Designing a minibinder against peroxiredoxin

Target sequence, peroxiredoxin: MPLIGDDAPSFTAVTTQGIIKFPDDYKGKWVILFSHPADFTPVCTTEFMTFASMQEEFRSMNTELIGLSIDSVFSHIAWLKRIEEKIEYKGMKNLEIKFPVIEDLKMDVAKKYGMVQPKASTTQAVRAVFIIDPEAKIRTILYYPQSTGRNMQEIKRIVVALQKNAAEKVATPANWQPGEDVIIPPPSSMEAVKERMGKEEEGKRCLDWFMCLKKDTQK

Starting binder sequence: GFSNASEETVESLIDHFIVFSMNFPGVSDSIYDAIAKELKKYFANAKELDEFHNLTLKKVKDEYGDEKLYQRAKKHSEKILEAWKRQ

The predicted pose of the binder on its target:
Amino acid sequence: MPLIGDDAPSFTAVTTQGIIKFPDDYKGKWVILFSHPADFTPVCTTEFMTFASMQEEFRSMNTELIGLSIDSVFSHIAWLKRIEEKIEYKGMKNLEIKFPVIEDLKMDVAKKYGMVQPKASTTQAVRAVFIIDPEAKIRTILYYPQSTGRNMQEIKRIVVALQKNAAEKVATPANWQPGEDVIIPPPSSMEAVKERMGKEEEGKRCLDWFMCLKKDTQK
Amino acid sequence: GFSNASEETVESLIDHFIVFSMNFPGVSDSIYDAIAKELKKYFANAKELDEFHNLTLKKVKDEYGDEKLYQRAKKHSEKILEAWKRQ
């Protein structure tokens, strides 16, 4: 089971968009690799439609979506076509799903990523999300049970926070929303503590040496 | 042979088409159209598609020995070829 900070396990896979080689084809981009339990099921359908409705937004954030389940690519094609033709959810209708969906009938990818969890199911993936950075390092892992649909706005919030950290070396506080203050991580030595507390910096406010915040200057 | 797909890719598609045939006795014409459209990313022409289907049917006969499965896969193959030619 991979851990945060690990290299994303590599694979080659058949998808609804052709063959992909992961992570090689995605170097330089953020990736949301997510699994679902089964095609032609209601929770999975609402999740796919919601991700699809946000795909261009994620692309503007240099982020690609890749779906996966233990179903054939032919099942995926059939299911996505039925969603487009028949399904309406929260005002979305006639929605074409354009991100690749991996067929994983042999469970090769799902097992590499800990997506098959025997006490949940031996034949279906859990609702997993892996957020993988442009250097192919795993930065966030979410596992949801079959009964609980995922919150795609929260997944987006996590990507924004990770990108902020990567760009600026800042942390985001509890319940952070983009645009709110960020945390300047504490120093690692007493000399750095003393220097931090003796300097005045624009937009920075420190309540104590370990609690410095600054205004987020970019959204 | 296959000009746009490796042997491993074709073998994977064959296996997954067989599983699809186990689970789906038939689908709508619009779904066959969608499948044909996606298979154009893997096969260069109808001759390659026909070869894929022949390899699939041979595997069903040789390894599964299931006449119902063979007829389903054959029906799907025929419908997909018809959809391919319409595009």

Every structure and every statement about binding here comes from computation, with no experimental measurement behind it.

1. What happens with F17S, at a position in the binder's first helix where phenylalanine rests against target F74? The swap is predicted to destabilize the complex relative to the parent, meaning the best design so far, which here is the starting sequence. The serine variant has no reliable modelled pose, so its contacts cannot be read. A small polar side chain probably cannot replace the nonpolar cover that the ring gives F74. The parent stays.

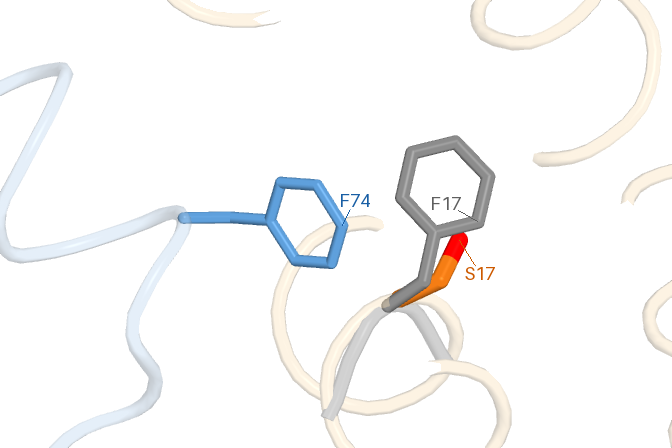
F17S beside target F74, with the old side chain in gray, the new one in orange and target residues in blue. Only one of the repeated predictions is pictured each time, with dashes for its possible hydrogen bonds; the text follows the consensus of the predictions, so the two can differ.

2. In the binder's second helix, A34 lies against target K81, so how does A34L fare? The result is a large predicted loss, and the swap is dropped. No trustworthy pose emerges, which leaves the cause uncertain. One plausible reading is that the helix runs too close to the target here to fit a leucine.

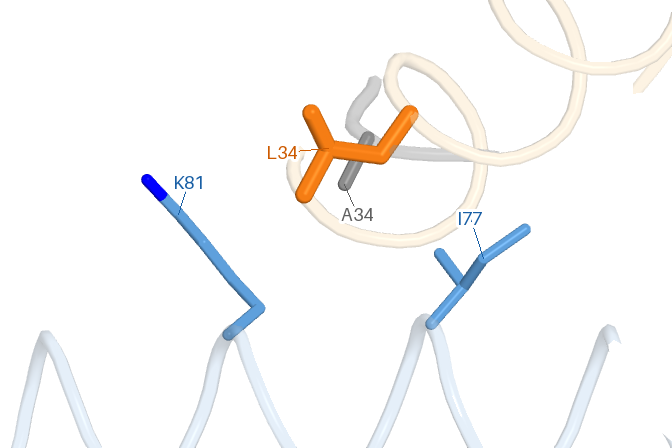
A34L with target I77 and K81.

3. Binder T9 in the first helix touches target I19, and binder E38 in the second touches target I77. What do T9I and E38Y do together? The pair is predicted to bind far more tightly, and this design becomes the parent. I9 keeps the contact with I19, while Y38 hydrogen-bonds to the backbone of target T15 and lies against target T16, V73, F74 and I77. Nearby, binder H16 shifts its contacts, binder L13 loosens from F74, and binder S12 loses a hydrogen bond to target E103. Both new side chains plausibly suit their largely nonpolar surroundings better, but the round cannot divide the credit between them.

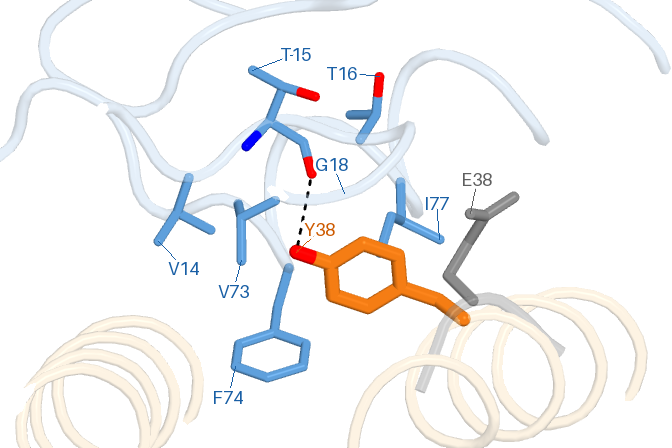
E38Y among target T15, T16, V73, F74 and I77.

4. How does S30A affect the second helix, where the binder's serine hydrogen-bonds to target E85? It is predicted to be harmless but brings no gain, so the parent stays. Alanine only grazes target K81 and E85, and there are small shifts around binder H16. The lost hydrogen bond seems to be worth little, perhaps because water can satisfy the same polar groups.

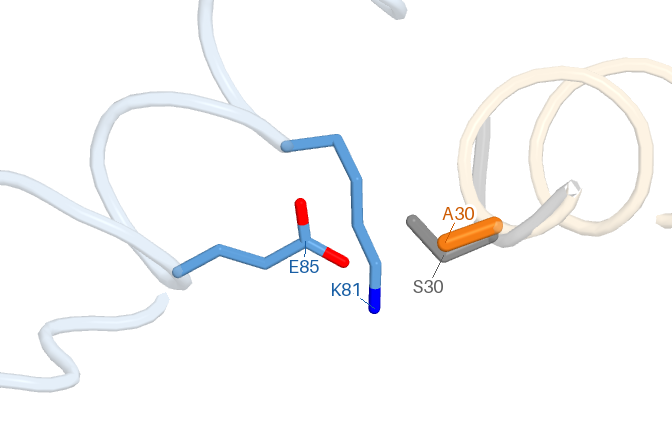
S30A with target K81 and E85.

5. What comes of F20M, where the ring of binder F20 in the first helix sits against target F74? The variant is inferior by the score and is set aside. Methionine still reaches F74, so the contacts alone do not explain the drop. A flat, rigid ring may fit this aromatic neighbor better than a flexible chain does.

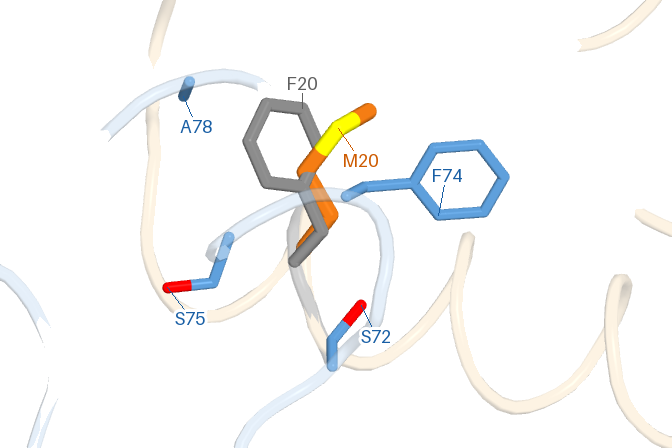
F20M with target S72, F74, S75 and A78.

6. Binder I35, in the second helix, nestles against target F74 and I77. Where does I35N leave the design? It is predicted to bind more weakly, and isoleucine stays. Asparagine makes only glancing contact with either residue. The likely cost is twofold: nonpolar packing is lost, and an amide is left beside side chains that offer it no ordinary hydrogen bonds.

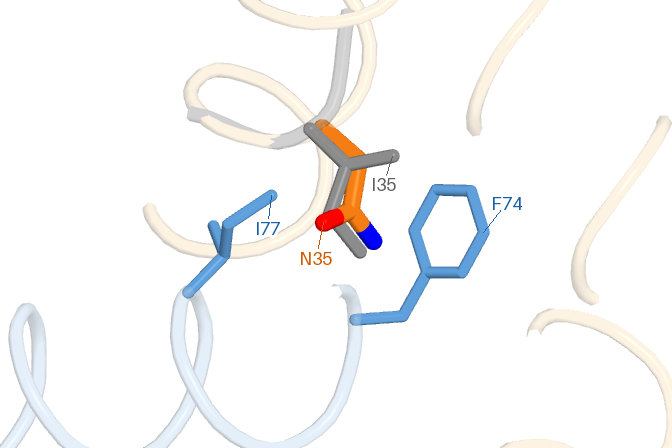
I35N with target F74 and I77.

7. With binder F17 still resting on target F74, what is the effect of F17L? This swap is predicted to stabilize the complex, and it is carried forward into the new parent. Leucine keeps the contact with F74, and binder F20 now also reaches target S75. Taken with the serine of round 1, this suggests that the position needs a nonpolar side chain but not a ring. The smaller leucine may let its neighbors settle closer to the target.

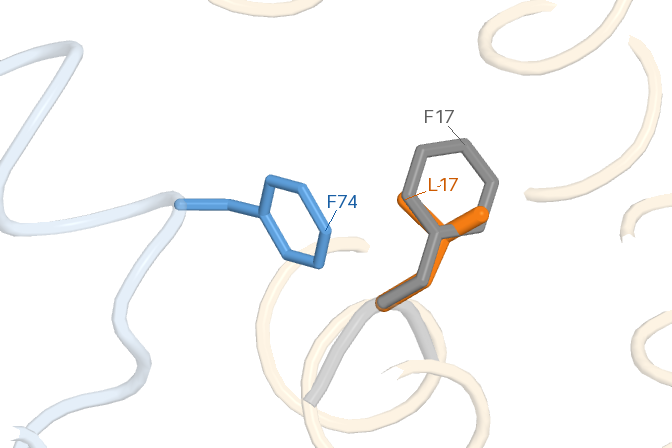
F17L beside target F74.

8. How does the design respond to Y42L, in the second helix, where the binder's tyrosine leans on target I19? The swap is predicted to be harmful and is not kept. Leucine finds no lasting contact with the target. Binder K41 also loses touch with target Q17, and binder H16 loses its backbone hydrogen bond to target S72. Being nonpolar is apparently not enough here, and the tyrosine's reach may help hold this end of the interface in place.

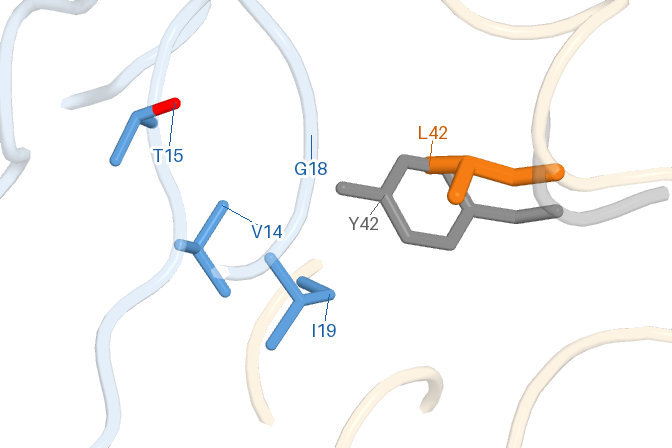
Y42L with target V14, T15, G18 and I19.

9. From the loop between the binder's first two helices, F24 touches target F40 and S75. What follows from F24V? The complex is predicted to be strongly destabilized, so the parent is unchanged. Valine holds no steady contact with the target. Elsewhere, binder A34 comes to rest against target K81, while binder Y42 leaves target I19. Valine is probably too short to span the gap from the loop, and losing that anchor may let the whole binder shift.

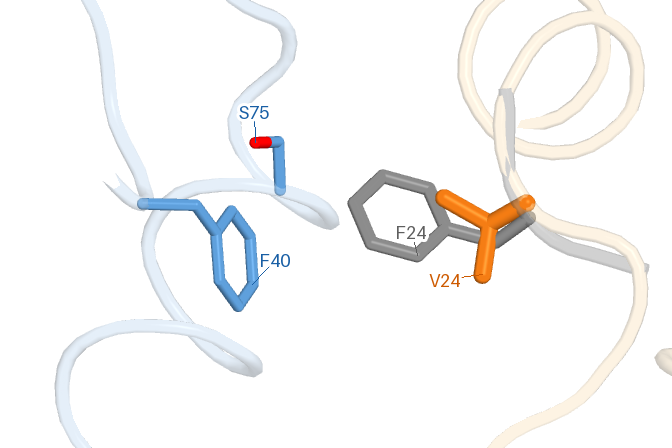
F24V with target F40 and S75.

10. And what of F24I, which replaces the same ring on target F40 and S75 with a side chain one carbon larger than valine? This too is a large predicted loss, and F24 remains. Isoleucine only brushes F40. Both replacements are nonpolar and branch close to the backbone, so the missing ingredient is likely the length or the flat aromatic face of phenylalanine.

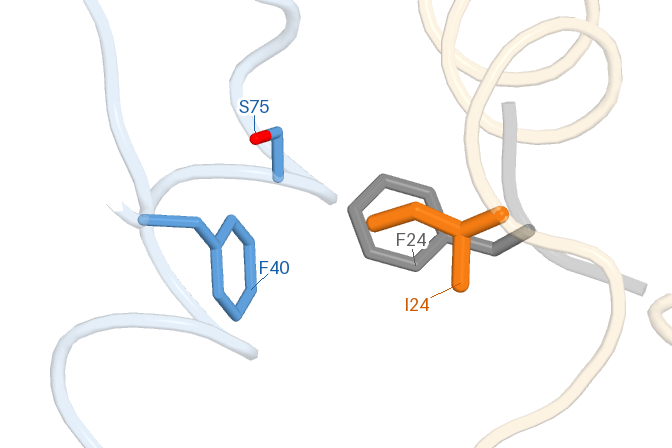
F24I with target F40 and S75.

11. In the first helix, binder L13 makes only light contact with target V14, V73 and F74. How does L13K turn out? The variant is far inferior by the score and is discarded. Lysine still skims V14 and F74, binder H16 gains a hydrogen bond to the backbone of target V73, and binder K41 loses target Q17. These small changes do not account for so large a drop. A likely cause is the cost of placing a charge beside a nonpolar patch, where it is partly cut off from water.

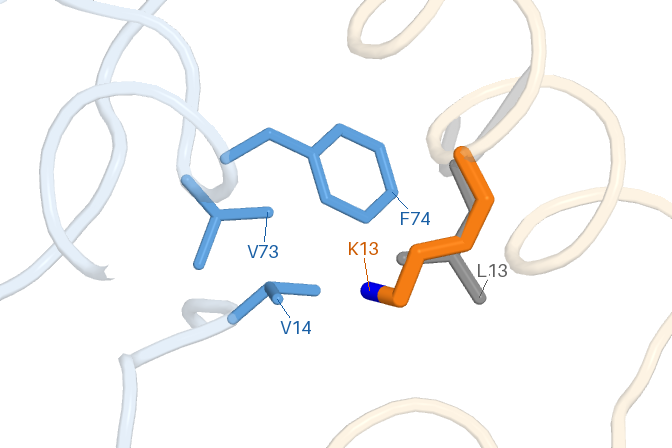
L13K with target V14, V73 and F74.

12. Binder H16, in the first helix, lies against target S72, F74, E103 and L105, hydrogen-bonding to E103 and, through its own backbone, to S72. What does H16S do? It is predicted to bind more tightly and takes over as the parent. Serine keeps both hydrogen bonds and the F74 contact, and it also bonds to the backbone of target V73. It no longer reaches L105, but binder V19 now touches target S72. A compact polar side chain may meet these partners with less crowding than the histidine ring.

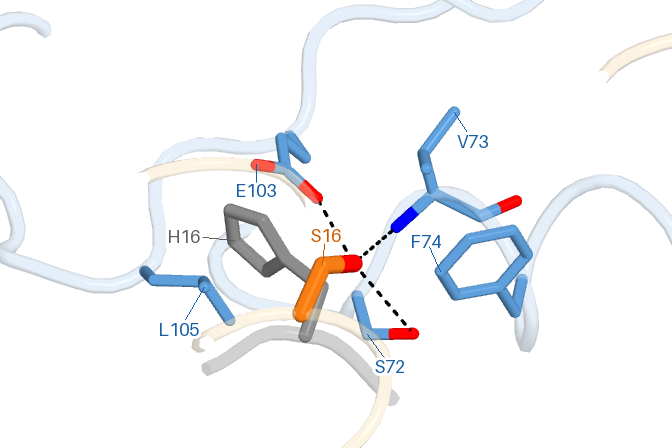
H16S among target S72, V73, F74, E103 and L105.

13. In the current parent, binder A34 just grazes target I77, so what changes with A34S? By the score, very little does, and alanine is retained. Serine makes faint contact with target I77 and K81. Set beside the leucine of round 2, this suggests that small size matters more here than polarity.

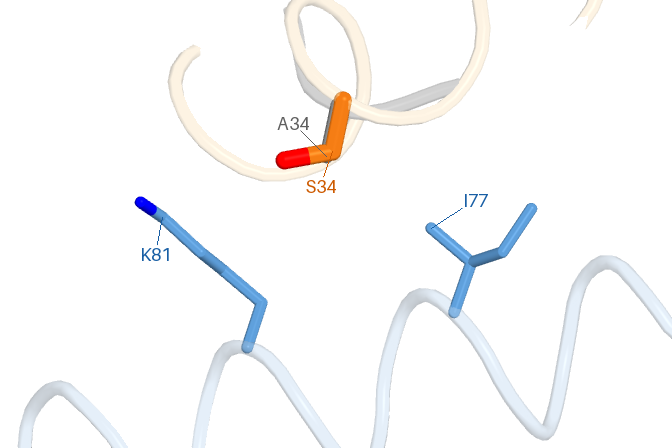
A34S with target I77 and K81.

14. How does L13I compare with a parent whose L13 lightly touches target V14, V73 and F74? The two are about level by the score, and the parent stays. Isoleucine sits more firmly against V14 and F74, yet the closer contact brings no predicted gain. Given the lysine of round 11, the position seems to care more about nonpolar character than about exact shape.

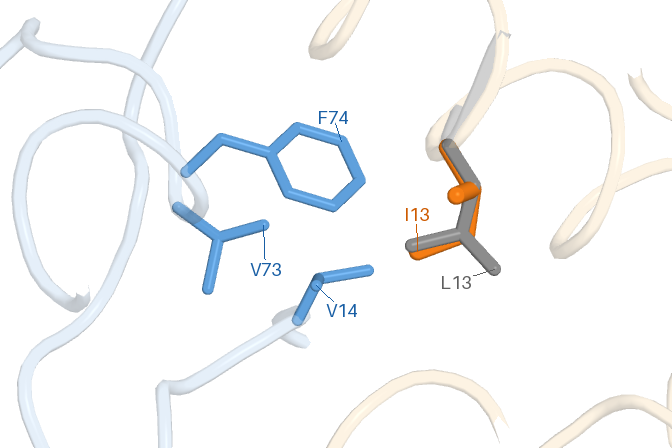
L13I with target V14, V73 and F74.

15. In the first helix, binder S12 barely reaches target V14 and E103, while binder V19 rests on target S72 and L105. What is the outcome of S12R with V19M? The pair is predicted to be neutral and is not carried forward. Arginine hydrogen-bonds to the backbone of target T12 and lies against V14, and methionine keeps valine's partners. The added contacts may only repay the cost of pinning down long, flexible side chains, or the two swaps may offset each other.

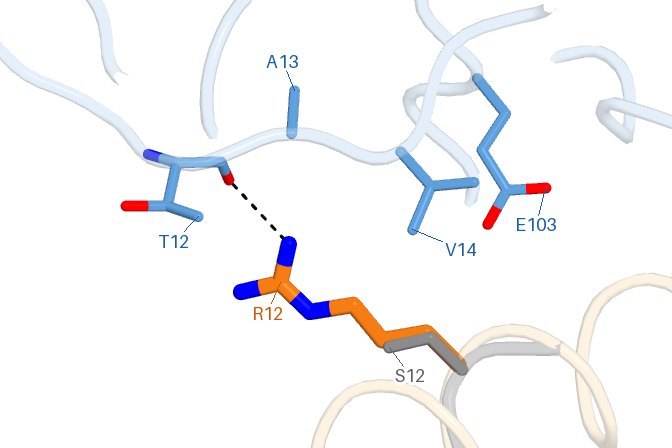
S12R with target T12, A13, V14 and E103.

16. What happens when P25S, at a binder loop position with no lasting target contact, joins I35M, where isoleucine touches target F74 and I77? Predicted binding is about the same, so the parent stands. S25 also stays clear of the target, and M35 keeps F74 but loses I77. Binder F24 lets go of target S75, and binder Y38 of F74. Unlike the asparagine of round 6, methionine preserves a nonpolar surface against F74, which may be enough, although its effect cannot be separated from that of P25S.

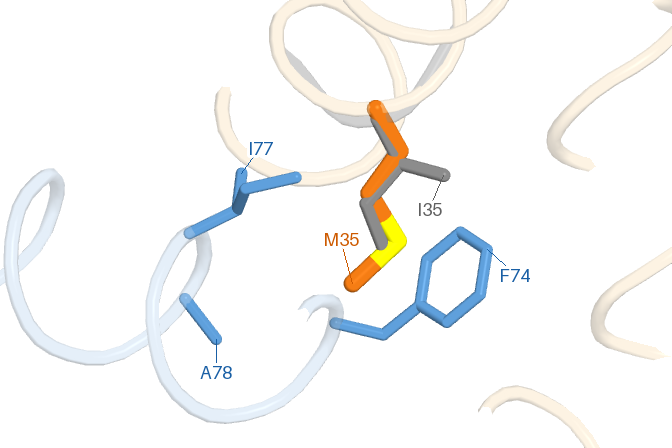
I35M with target F74, I77 and A78.

17. Binder Y38 hydrogen-bonds to the backbone of target T15 and touches target T15, T16, V73, F74 and I77, while binder K41, in the same helix, meets target Q17. How do Y38Q and K41N fare together? There is no clear predicted gain or loss, and neither swap is kept. Q38 holds only T16 and I77, and N41 touches target Q17 and G18. Binder Y42 now bonds to the T15 backbone, binder I9 reaches target V14, and binder A34 settles against target K81. These gains may make up for the missing ring, so tyrosine at binder position 38 is not indispensable in this combination.

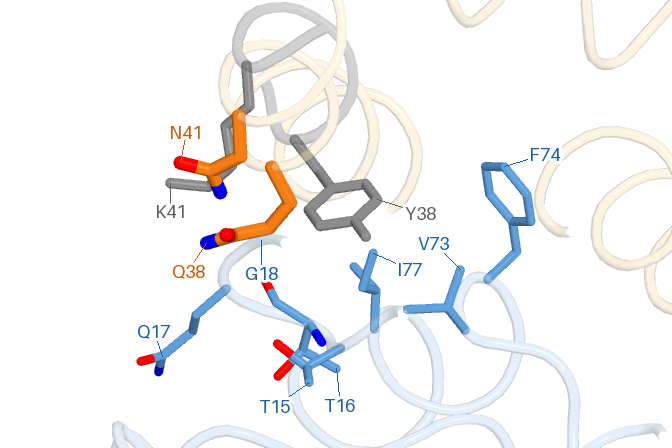
Y38Q and K41N with target T15, T16, Q17, G18, V73, F74 and I77.

18. Binder S16 touches target F74 and hydrogen-bonds with target S72, V73 and E103, and binder V19 lies against target S72 and L105. What results from S16D with V19T? The pair is predicted to be harmless without being helpful, and the parent stays. Aspartate keeps the bond to the V73 backbone and sits against S72, V73, F74 and E103, but brings its negative charge close to that of E103. T19 retains only L105. Closer packing may balance the repulsion, though the paired swaps leave this unresolved.

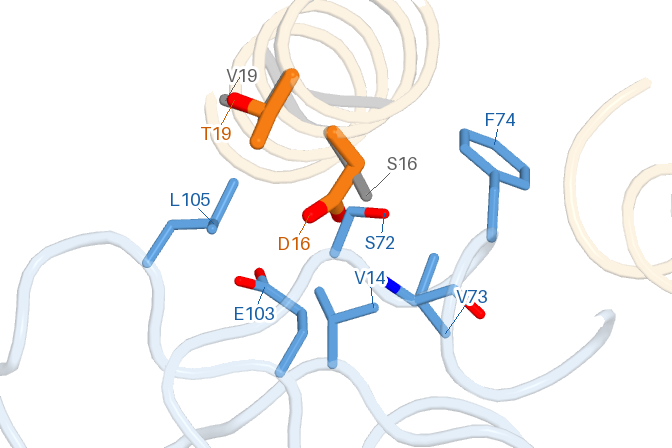
S16D and V19T with target S72, V73, F74, E103 and L105.

The best design overall is the parent from round 12, which carries T9I, H16S, F17L and E38Y. It is far superior to the start by the score, and its interface is predicted with confidence.

Final binder sequence: GFSNASEEIVESLIDSLIVFSMNFPGVSDSIYDAIAKYLKKYFANAKELDEFHNLTLKKVKDEYGDEKLYQRAKKHSEKILEAWKRQ

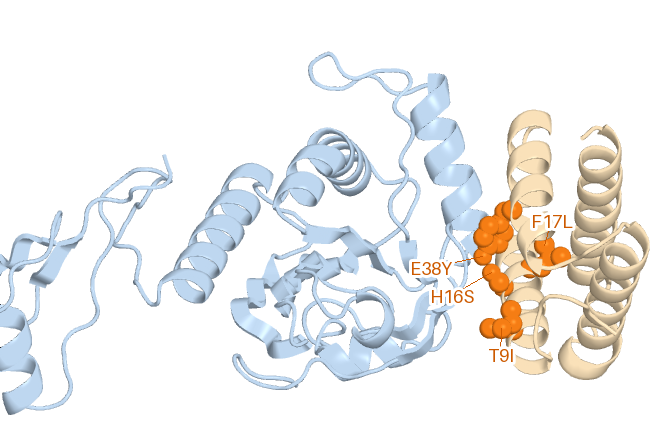
The final complex, with the target in pale blue, the binder in pale orange and the side chains that differ from the start as orange spheres.

What does this target want from a binder? The predictions favor nonpolar cover around target F74 and I77: leucine at binder position 17, phenylalanine at 20, isoleucine or perhaps methionine at 35, and leucine or isoleucine at 13. They also favor aromatic side chains at the edges, with binder F24 reaching target F40 and S75, and binder Y42 reaching target I19. Binder I9 and Y38 are favored as a pair, though their separate worth is unknown. Binder I31, against target A78, K81 and R82, and binder L39, against F74, also belong to the modelled interface but are untested.

At binder position 16, the predictions favor a small polar side chain that can hydrogen-bond to target E103 and the V73 backbone, and at 34 they favor a small one such as alanine or serine. Extra hydrogen bonds at the rim, such as those from binder positions 12 and 30, appear to add little. The changes to avoid, as modelled, are a charge at binder position 13, small polar side chains at 17 or 35, bulk at 34, and aliphatic replacements for the rings at 20, 24 and 42.